# Mutating a minibinder against a MarR family regulator

The target is a MarR family DNA-binding transcriptional regulator from Aurantimonadaceae.

Target sequence: MSDHLPNNNSFGFLLTDVSRLFRQTFEKAIMEAGIDLTPGEVRALAHVARAPGSRQATIAERMGVEPMTLSAYLDRLESRRLINRETDPSDRRAKIVTLTDESEEVFKRVQPVAEAIYRQTVDGIDPAVQDAVGAALARMRGNLASSDPLLRQPWSSRAEHVRSDSRPASAD

Starting binder sequence: MDNEELFELLEELLDYGDGNDEYVEYVLKIIKKALSGSSFEEIIKFILRLSKYAKDLDDDDQEKVAYIAEELFEELLPYFFFED

Predicted complex (target, then binder):
Amino acid sequence: MSDHLPNNNSFGFLLTDVSRLFRQTFEKAIMEAGIDLTPGEVRALAHVARAPGSRQATIAERMGVEPMTLSAYLDRLESRRLINRETDPSDRRAKIVTLTDESEEVFKRVQPVAEAIYRQTVDGIDPAVQDAVGAALARMRGNLASSDPLLRQPWSSRAEHVRSDSRPASAD
Amino acid sequence: MDNEELFELLEELLDYGDGNDEYVEYVLKIIKKALSGSSFEEIIKFILRLSKYAKDLDDDDQEKVAYIAEELFEELLPYFFFED
Repeated sequence: MSDHLPNNNSFGFLLTDVSRLFRQTFEKAIMEAGIDLTPGEVRALAHVARAPGSRQATIAERMGVEPMTLSAYLDRLESRRLINRETDPSDRRAKIVTLTDESEEVFKRVQPVAEAIYRQTVDGIDPAVQDAVGAALARMRGNLASSDPLLRQPWSSRAEHVRSDSRPASAD
Repeated sequence: MDNEELFELLEELLDYGDGNDEYVEYVLKIIKKALSGSSFEEIIKFILRLSKYAKDLDDDDQEKVAYIAEELFEELLPYFFFED
């Protein structure tokens, strides 16, 4: 019998540590780039771009942040004229969030920063292994997001209950 | 090939592709292929246009557009996909 134990005890610590270090490195680089947005605000802007025409509440859910936290990010982005918010005509309690043309410059300035941090993070790792890590992380996200379909899928006008994870990676 | 032609294809998708997952995937492949040869600036401009267009869509059409945007970010703009 082979007694090979995967190094499972370190997985959670490594995931947490790498995530924390990556975020700290990203925060420093964003601050140094002179964009005048916090990393959370930059992440919020990217989520607006990833979810065109979404309600503010949907964006908060996708980001995994409290509604008030997202509201603060969006207030700042709107004050910089990077987004617009409009009341949904079909539901006066909902706000639809869109990008402005001014947001293009933010993305253009963030792109090289994010790329440099990625390259630093994966330095010394073969490209094929980098790709495999990306694929594995995407699968792990899908496994966790679909582990309780009832919690993942609030009411929907379509009968779809599994996050299309099956879904974002599923197009692949 | 230009963003205007791609956007017209997207509009046709929303009009014709309702309930037809194979057609949605087919159109998405065409859009991704056309944009994969584009500069970062061109891809972002397409997404900005999607964002403005999508504000008036119903929930079903908004979900199709969001699927496209997420696929574009994941495949063509990988450094912006810090998953939550």

All structures and binding effects described here are computed predictions, not laboratory measurements.

## Trial 1: K55R+E71R

The starting design serves as the first reference. Its Lys55, in helix 3, forms a salt bridge with target Glu86 and rests against target Thr98, while its Glu71, in helix 4, only grazes target Arg167.

Predicted binding is essentially unchanged, so the reference stays. The new Arg55 keeps both partners, and Arg71 finds no lasting contact. Lysine and arginine both offer a long, positively charged side chain, which probably makes them interchangeable here.

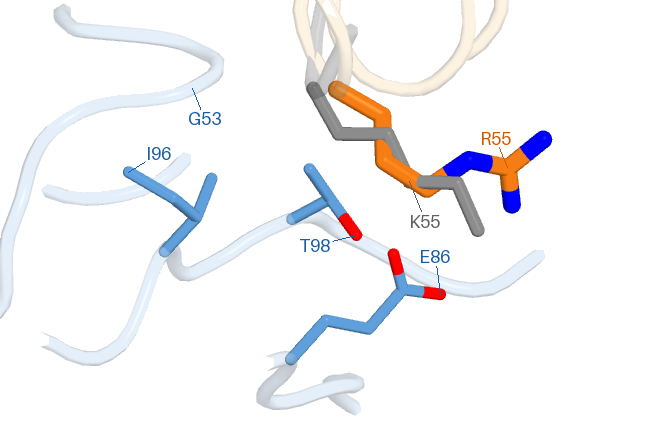
K55R beside target Glu86, Ile96 and Thr98, with the old side chain gray, the new one orange and target residues blue. Here and below, any dashes link polar atoms that lie close in one sampled model; the text counts only contacts that most of the models share.

## Trial 2: A66E+E74I

Both mutations fall in binder helix 4. Ala66 lightly touches target Arg50, Ala51 and Pro52, and Glu74 pairs with target Arg141.

Predicted binding is greatly reduced, and the pair is dropped. The complex cannot be modelled reliably. Isoleucine cannot make the salt bridge, and glutamate may crowd the space alanine occupied, but either mutation could be responsible.

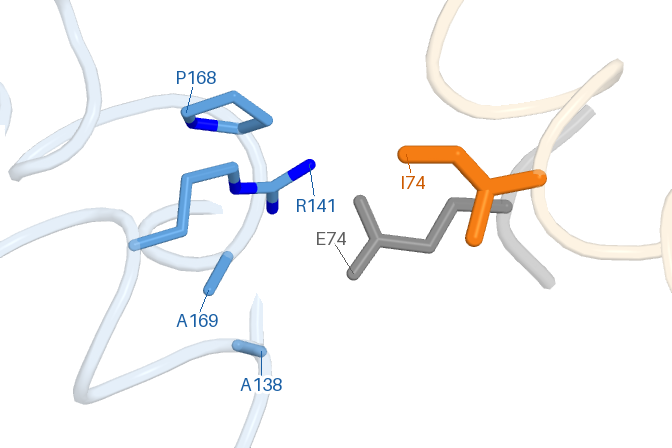
E74I overlaid on the reference pose, near target Ala138, Arg141 and Pro168.

## Trial 3: L28Y

Binder Leu28, in helix 2, has no persistent contact with the target.

The mutation leaves predicted binding unchanged and is not kept. Although the binder's placement shifts, Tyr28 also finds no regular partner. An aromatic ring seems to add little this far from the main contacts.

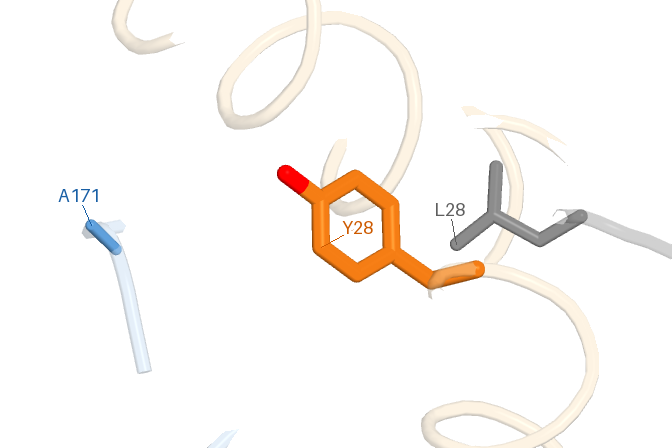
L28Y with target Ala171.

## Trial 4: S51K+A66L

Binder Ser51, in helix 3, lies against target Leu99 and hydrogen-bonds to its backbone. Binder Ala66 brushes the target's Arg50 to Pro52 stretch.

The result is a large reduction in predicted binding, and the reference stands. No dependable binding arrangement emerges. Both mutations put long side chains where short ones sat close to the target, so crowding is plausible. Position 66 has now been enlarged in two strongly disfavored variants, though never on its own.

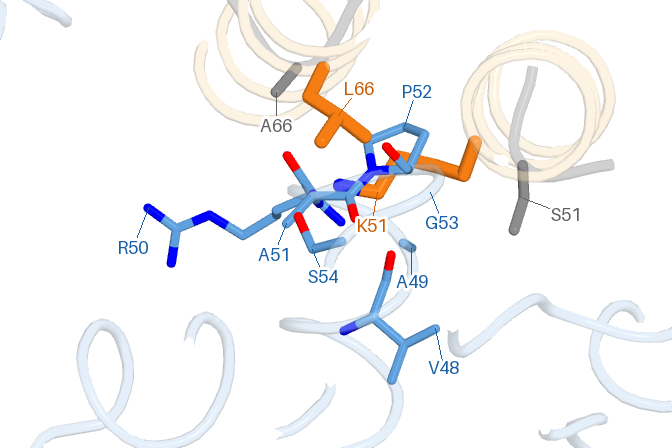
S51K+A66L overlaid on the reference pose, beside the target segment from Val48 to Ser54.

## Trial 5: A54D

Binder Ala54, in helix 3, sets its methyl group against target Pro52.

With this mutation alone, predicted binding is sharply reduced, and alanine is retained. The variant has no trustworthy modelled position on the target. Aspartate probably pays for shedding water beside a nonpolar proline ring that offers no compensating charge or hydrogen bond, and it may also be too large.

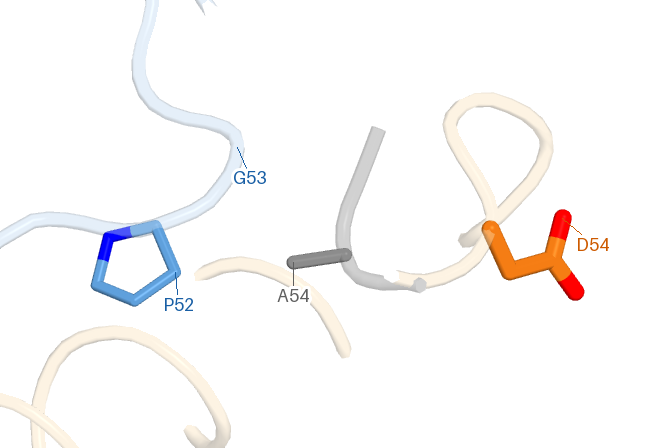
A54D overlaid on the reference pose, next to target Pro52 and Gly53.

## Trial 6: K45Y+E71N

Binder Lys45, in helix 3, lies against target Glu104, and binder Glu71 makes only glancing contact with target Arg167.

Predicted binding is reduced, so neither mutation is kept. Neither new residue holds a target contact, although binder Ala66 settles against target Ala51. Since position 71 accepted arginine in trial 1, the loss of a flexible, positive side chain beside the target's acidic Glu104 is the likelier cause, but it is not isolated.

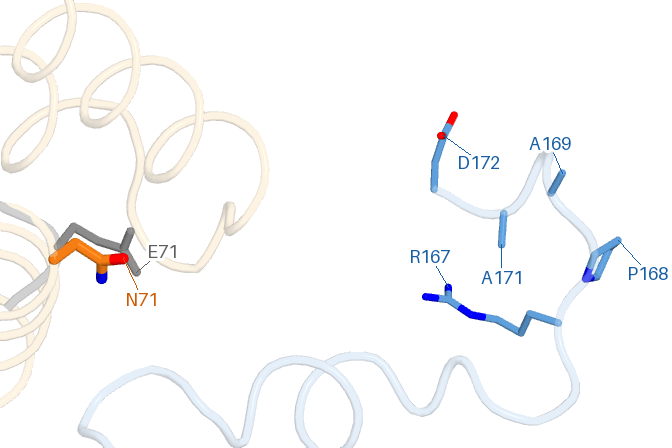
E71N near target Arg167, Pro168 and Ala169.

## Trial 7: F40W+Y79F

Binder Phe40, in helix 3, covers target Phe107, Lys108 and Gln111. Binder Tyr79, in the C-terminal tail, lies along target Ala114, Glu115 and Tyr118.

Together the mutations reduce predicted binding, and the reference remains. Trp40 keeps target Phe107 and Gln111 but not Lys108, and Phe79 leaves the tyrosine's site, merely skimming target Phe22. The binder shifts, gaining some contacts and losing others, including that of its Phe80 with target Phe107. Either the bulkier ring or the missing hydroxyl could unsettle the fit along this target helix.

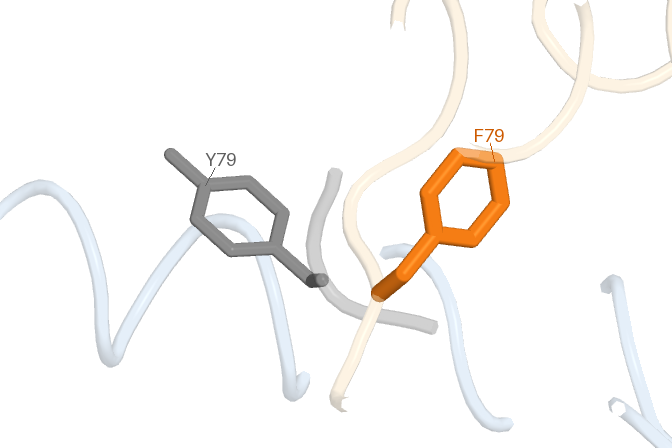
Y79F, with the old binder overlaid on the new pose and no target residue near enough to draw.

## Trial 8: F40G+K45E

These mutations alter binder helix 3, where Phe40 meets target Phe107, Lys108 and Gln111, and Lys45 meets target Glu104.

Here predicted binding is severely reduced, and both are discarded. The prediction gives no credible docking. Glycine removes the aromatic surface and tends to weaken helices, while glutamate brings negative charge toward target Glu104, which already has binder Glu41 nearby. Both effects could contribute.

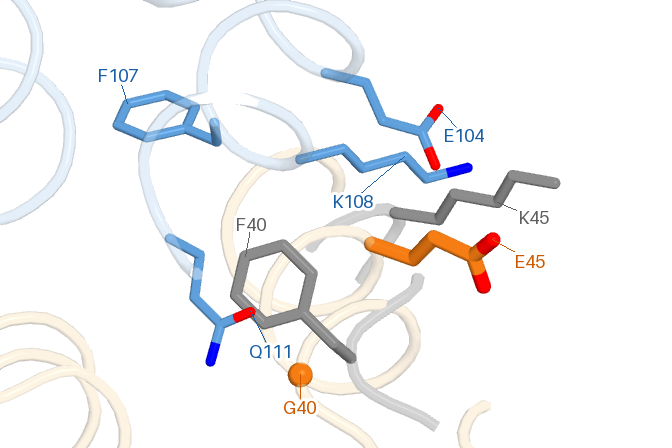
F40G+K45E with target Glu104, Phe107, Lys108 and Gln111.

## Trial 9: K52Y

Binder Lys52, in helix 3, makes a salt bridge with target Asp101.

The swap reduces predicted binding, so lysine stays. Tyr52 forms no stable contact, and a new one between binder Phe82 and target Val42 does not compensate. Because this mutation is tested alone, it suggests that the charge pair matters.

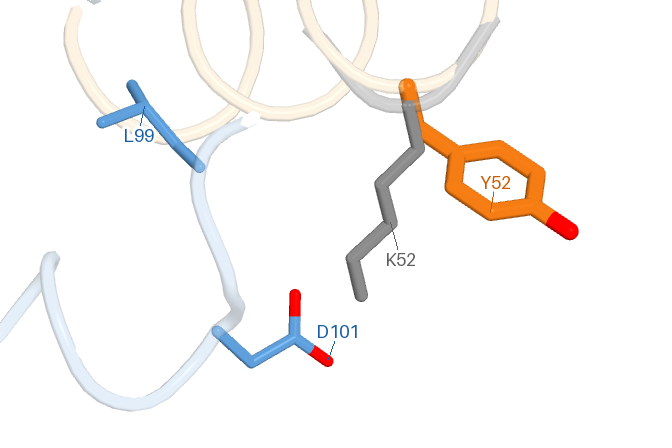
K52Y beside target Leu99 and Asp101.

## Trial 10: Y16N+D84T

Binder Tyr16, in helix 1, makes no sustained target contact. Asp84, the binder's last residue, sits loosely by target Arg43, Arg62, Met63 and Gly64.

Predicted binding is improved, and this variant becomes the reference. Asn16 remains uninvolved with the target, while Thr84 makes a backbone hydrogen bond to target Arg23. Better anchoring of the tail is a reasonable explanation, but an indirect effect of Y16N cannot be excluded.

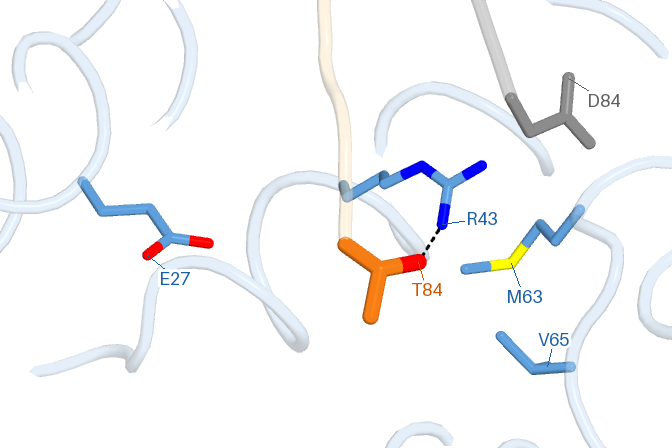
D84T, with the old binder overlaid on the new pose, near target Glu27, Arg43, Met63 and Val65.

## Trial 11: Q62R

Binder Gln62, in helix 4, lies against target Gly53 and hydrogen-bonds to target Ser54 and the backbone of target Pro52.

Against the reference carrying Y16N+D84T, predicted binding is about the same, and glutamine is retained. The binder shifts, and Arg62 trades those contacts for a salt bridge with target Asp88 and contact with target Ile96, while approaching the positive target Arg55. The gains and costs appear to cancel.

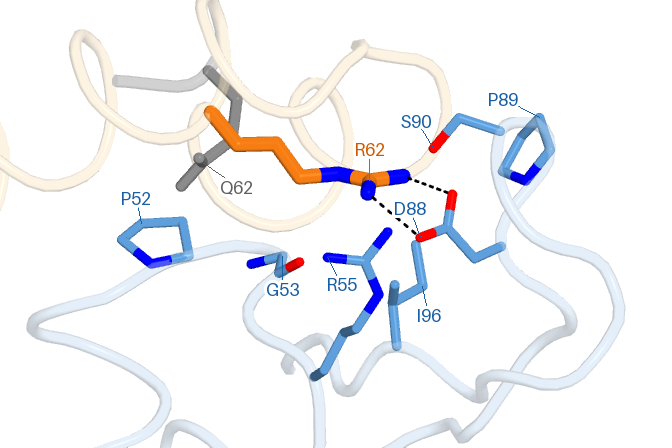
Q62R among target Pro52, Gly53, Arg55, Asp88 and Ile96.

## Trial 12: E83I

Binder Glu83, in the tail, has only marginal contact with target Ser19, Arg23 and Arg43.

This mutation improves predicted binding and joins Y16N+D84T in the new reference. Ile83 nestles against target Ala46, His47 and Arg50, and its backbone hydrogen-bonds to target Arg43 and His47. Binder Phe81 also gains target Ile117 and binder Phe82 gains target Ala114, although binder Asp59 loses its salt bridge with target Arg55.

A branched nonpolar side chain probably seats the tail more firmly. Nearby arginines do not necessarily call for an acid, since their long stems also offer nonpolar surface.

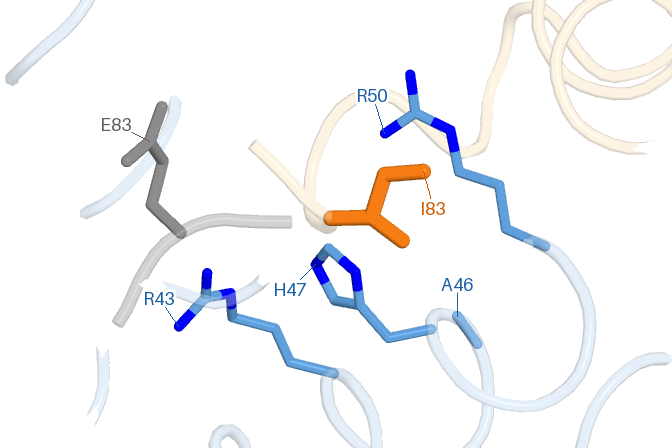
E83I, with the old binder overlaid on the new pose, beside target Arg43, Ala46, His47 and Arg50.

## Trial 13: F82M

Binder Phe82, in the tail, is surrounded by target Phe26, Val42, Ala46, Val110 and Ala114, and its backbone hydrogen-bonds to target Arg43.

Predicted binding is reduced, so phenylalanine stays. The binder's placement changes and Met82 moves to target Phe22 and Tyr118, while binder Phe81 loses target Phe22 and binder Ile83 reaches target Phe26. The pocket seems to favor a broad, rigid ring over a flexible chain, even a hydrophobic one.

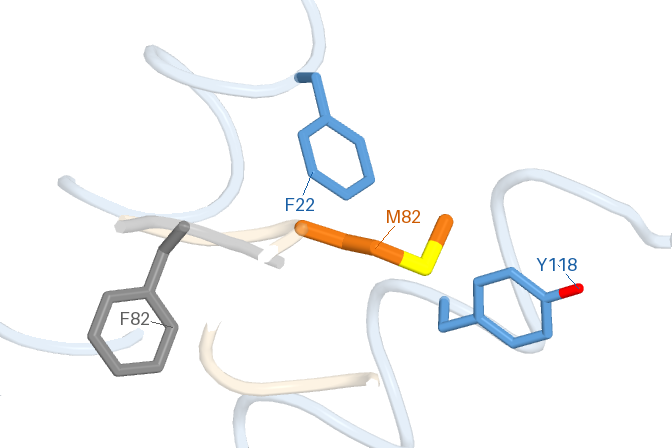
F82M, with the old binder overlaid on the new pose, near target Phe22 and Tyr118.

## Trial 14: E25M+A69I

Binder Glu25, in helix 2, just reaches target Ala159. Binder Ala69, in helix 4, sits against target Pro52.

A large reduction in predicted binding follows, and the reference is kept. Met25 has no consistent partner, while Ile69 touches target Arg50 and Pro52. Binder Ile47 loses target Ala49, and binder Ser51 leaves target Leu99 for target Pro52, giving up its hydrogen bond. Isoleucine may act as a wedge that displaces helix 3, though E25M could also contribute.

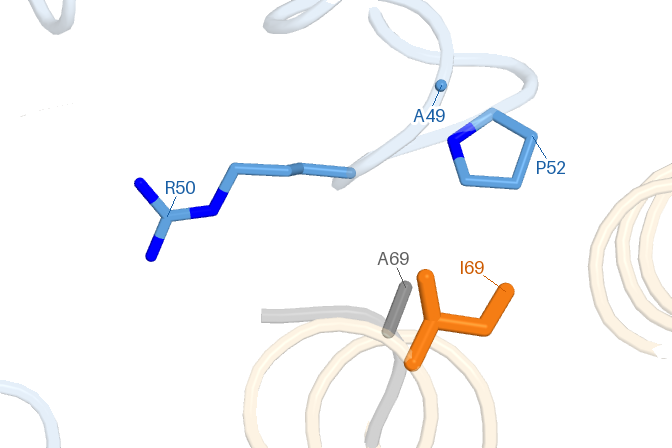
A69I against target Ala49, Arg50 and Pro52.

## Trial 15: K52N+Y79H

In the reference, binder Lys52 pairs with target Asp101, and binder Tyr79 contacts target Ala114, Glu115 and Tyr118.

The combination reduces predicted binding and is set aside. Asn52 loses the salt bridge and only grazes target Thr98. His79 keeps target Glu115 and Tyr118 but not Ala114, and binder Ile83 loses its hydrogen bond to target Arg43. The missing charge at position 52 fits trial 9, although the smaller ring at 79 may add to the cost.

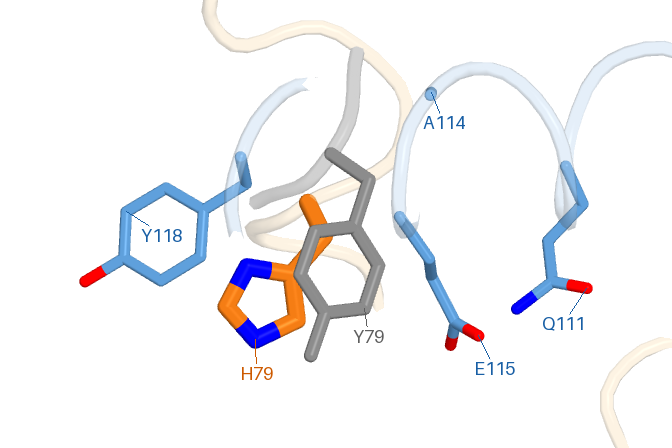
Y79H with target Gln111, Ala114, Glu115 and Tyr118.

## Trial 16: E70S+F81G

Binder Glu70, in helix 4, forms salt bridges with target Arg50 and Arg62 and touches target Trp155. Binder Phe81, in the tail, contacts target Phe22, Ile117 and Tyr118.

Predicted binding is effectively unchanged, so the reference holds. Ser70 hydrogen-bonds to target Arg50, and Gly81 has no lasting contact. Binder Phe82 picks up target Phe22 but loses target Val42 and Val110. The contacts do not explain why so much loss is tolerated, a reminder that a modelled interaction need not be essential.

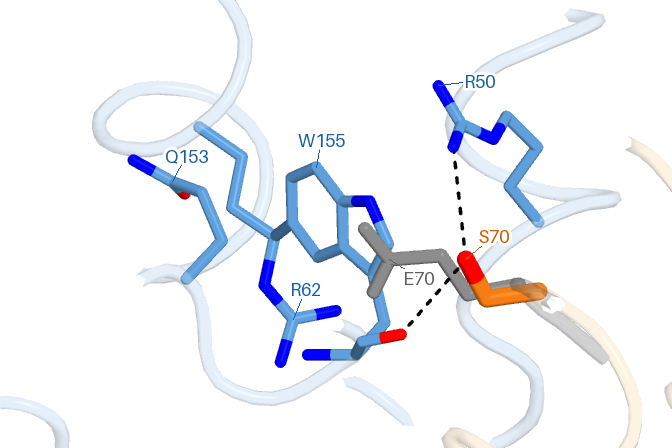
E70S near target Arg50, Arg62, Gln153 and Trp155.

## The final design

The best design is the trial 12 variant, carrying Y16N+E83I+D84T. Its interface is modelled with confidence, and its predicted binding is improved over the start.

Final binder sequence: MDNEELFELLEELLDNGDGNDEYVEYVLKIIKKALSGSSFEEIIKFILRLSKYAKDLDDDDQEKVAYIAEELFEELLPYFFFIT

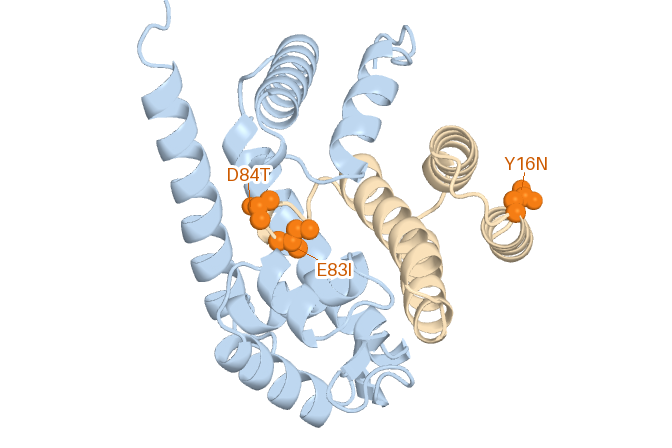
The final complex, with the target pale blue, the binder pale orange and side chains that differ from the start as orange spheres.

## What this target wants from a binder

The predictions favor a binder whose helices 3 and 4 fit closely around target Ala49 to Pro52. Binder Ala54 is best kept small and uncharged. Paired mutations suggest, less firmly, keeping binder Ser51, Ala66 and Ala69 small too, with the serine bonded to the backbone of target Leu99.

They also favor a hydrophobic tail, with binder Phe82 in the pocket lined by target Phe26, Val42 and Val110, and binder Ile83 against target Ala46, His47 and Arg50. Binder Thr84 adds backbone hydrogen bonds to target Arg23 and Arg43. Binder Phe40 and Tyr79 appear to suit the target helix running from Phe107 to Tyr118, though neither was changed alone.

Among charges, binder Lys52 opposite target Asp101 has the clearest support. Binder Lys45 by target Glu104 and binder Glu74 by target Arg141 are probably worth keeping, whereas binder positions 28, 55, 62, 70, 71 and 81 each tolerated a substitution. The predictions argue against added bulk or charge beside target Pro52, uncharged residues at binder position 52, and replacing the ring at binder position 82 with a flexible chain.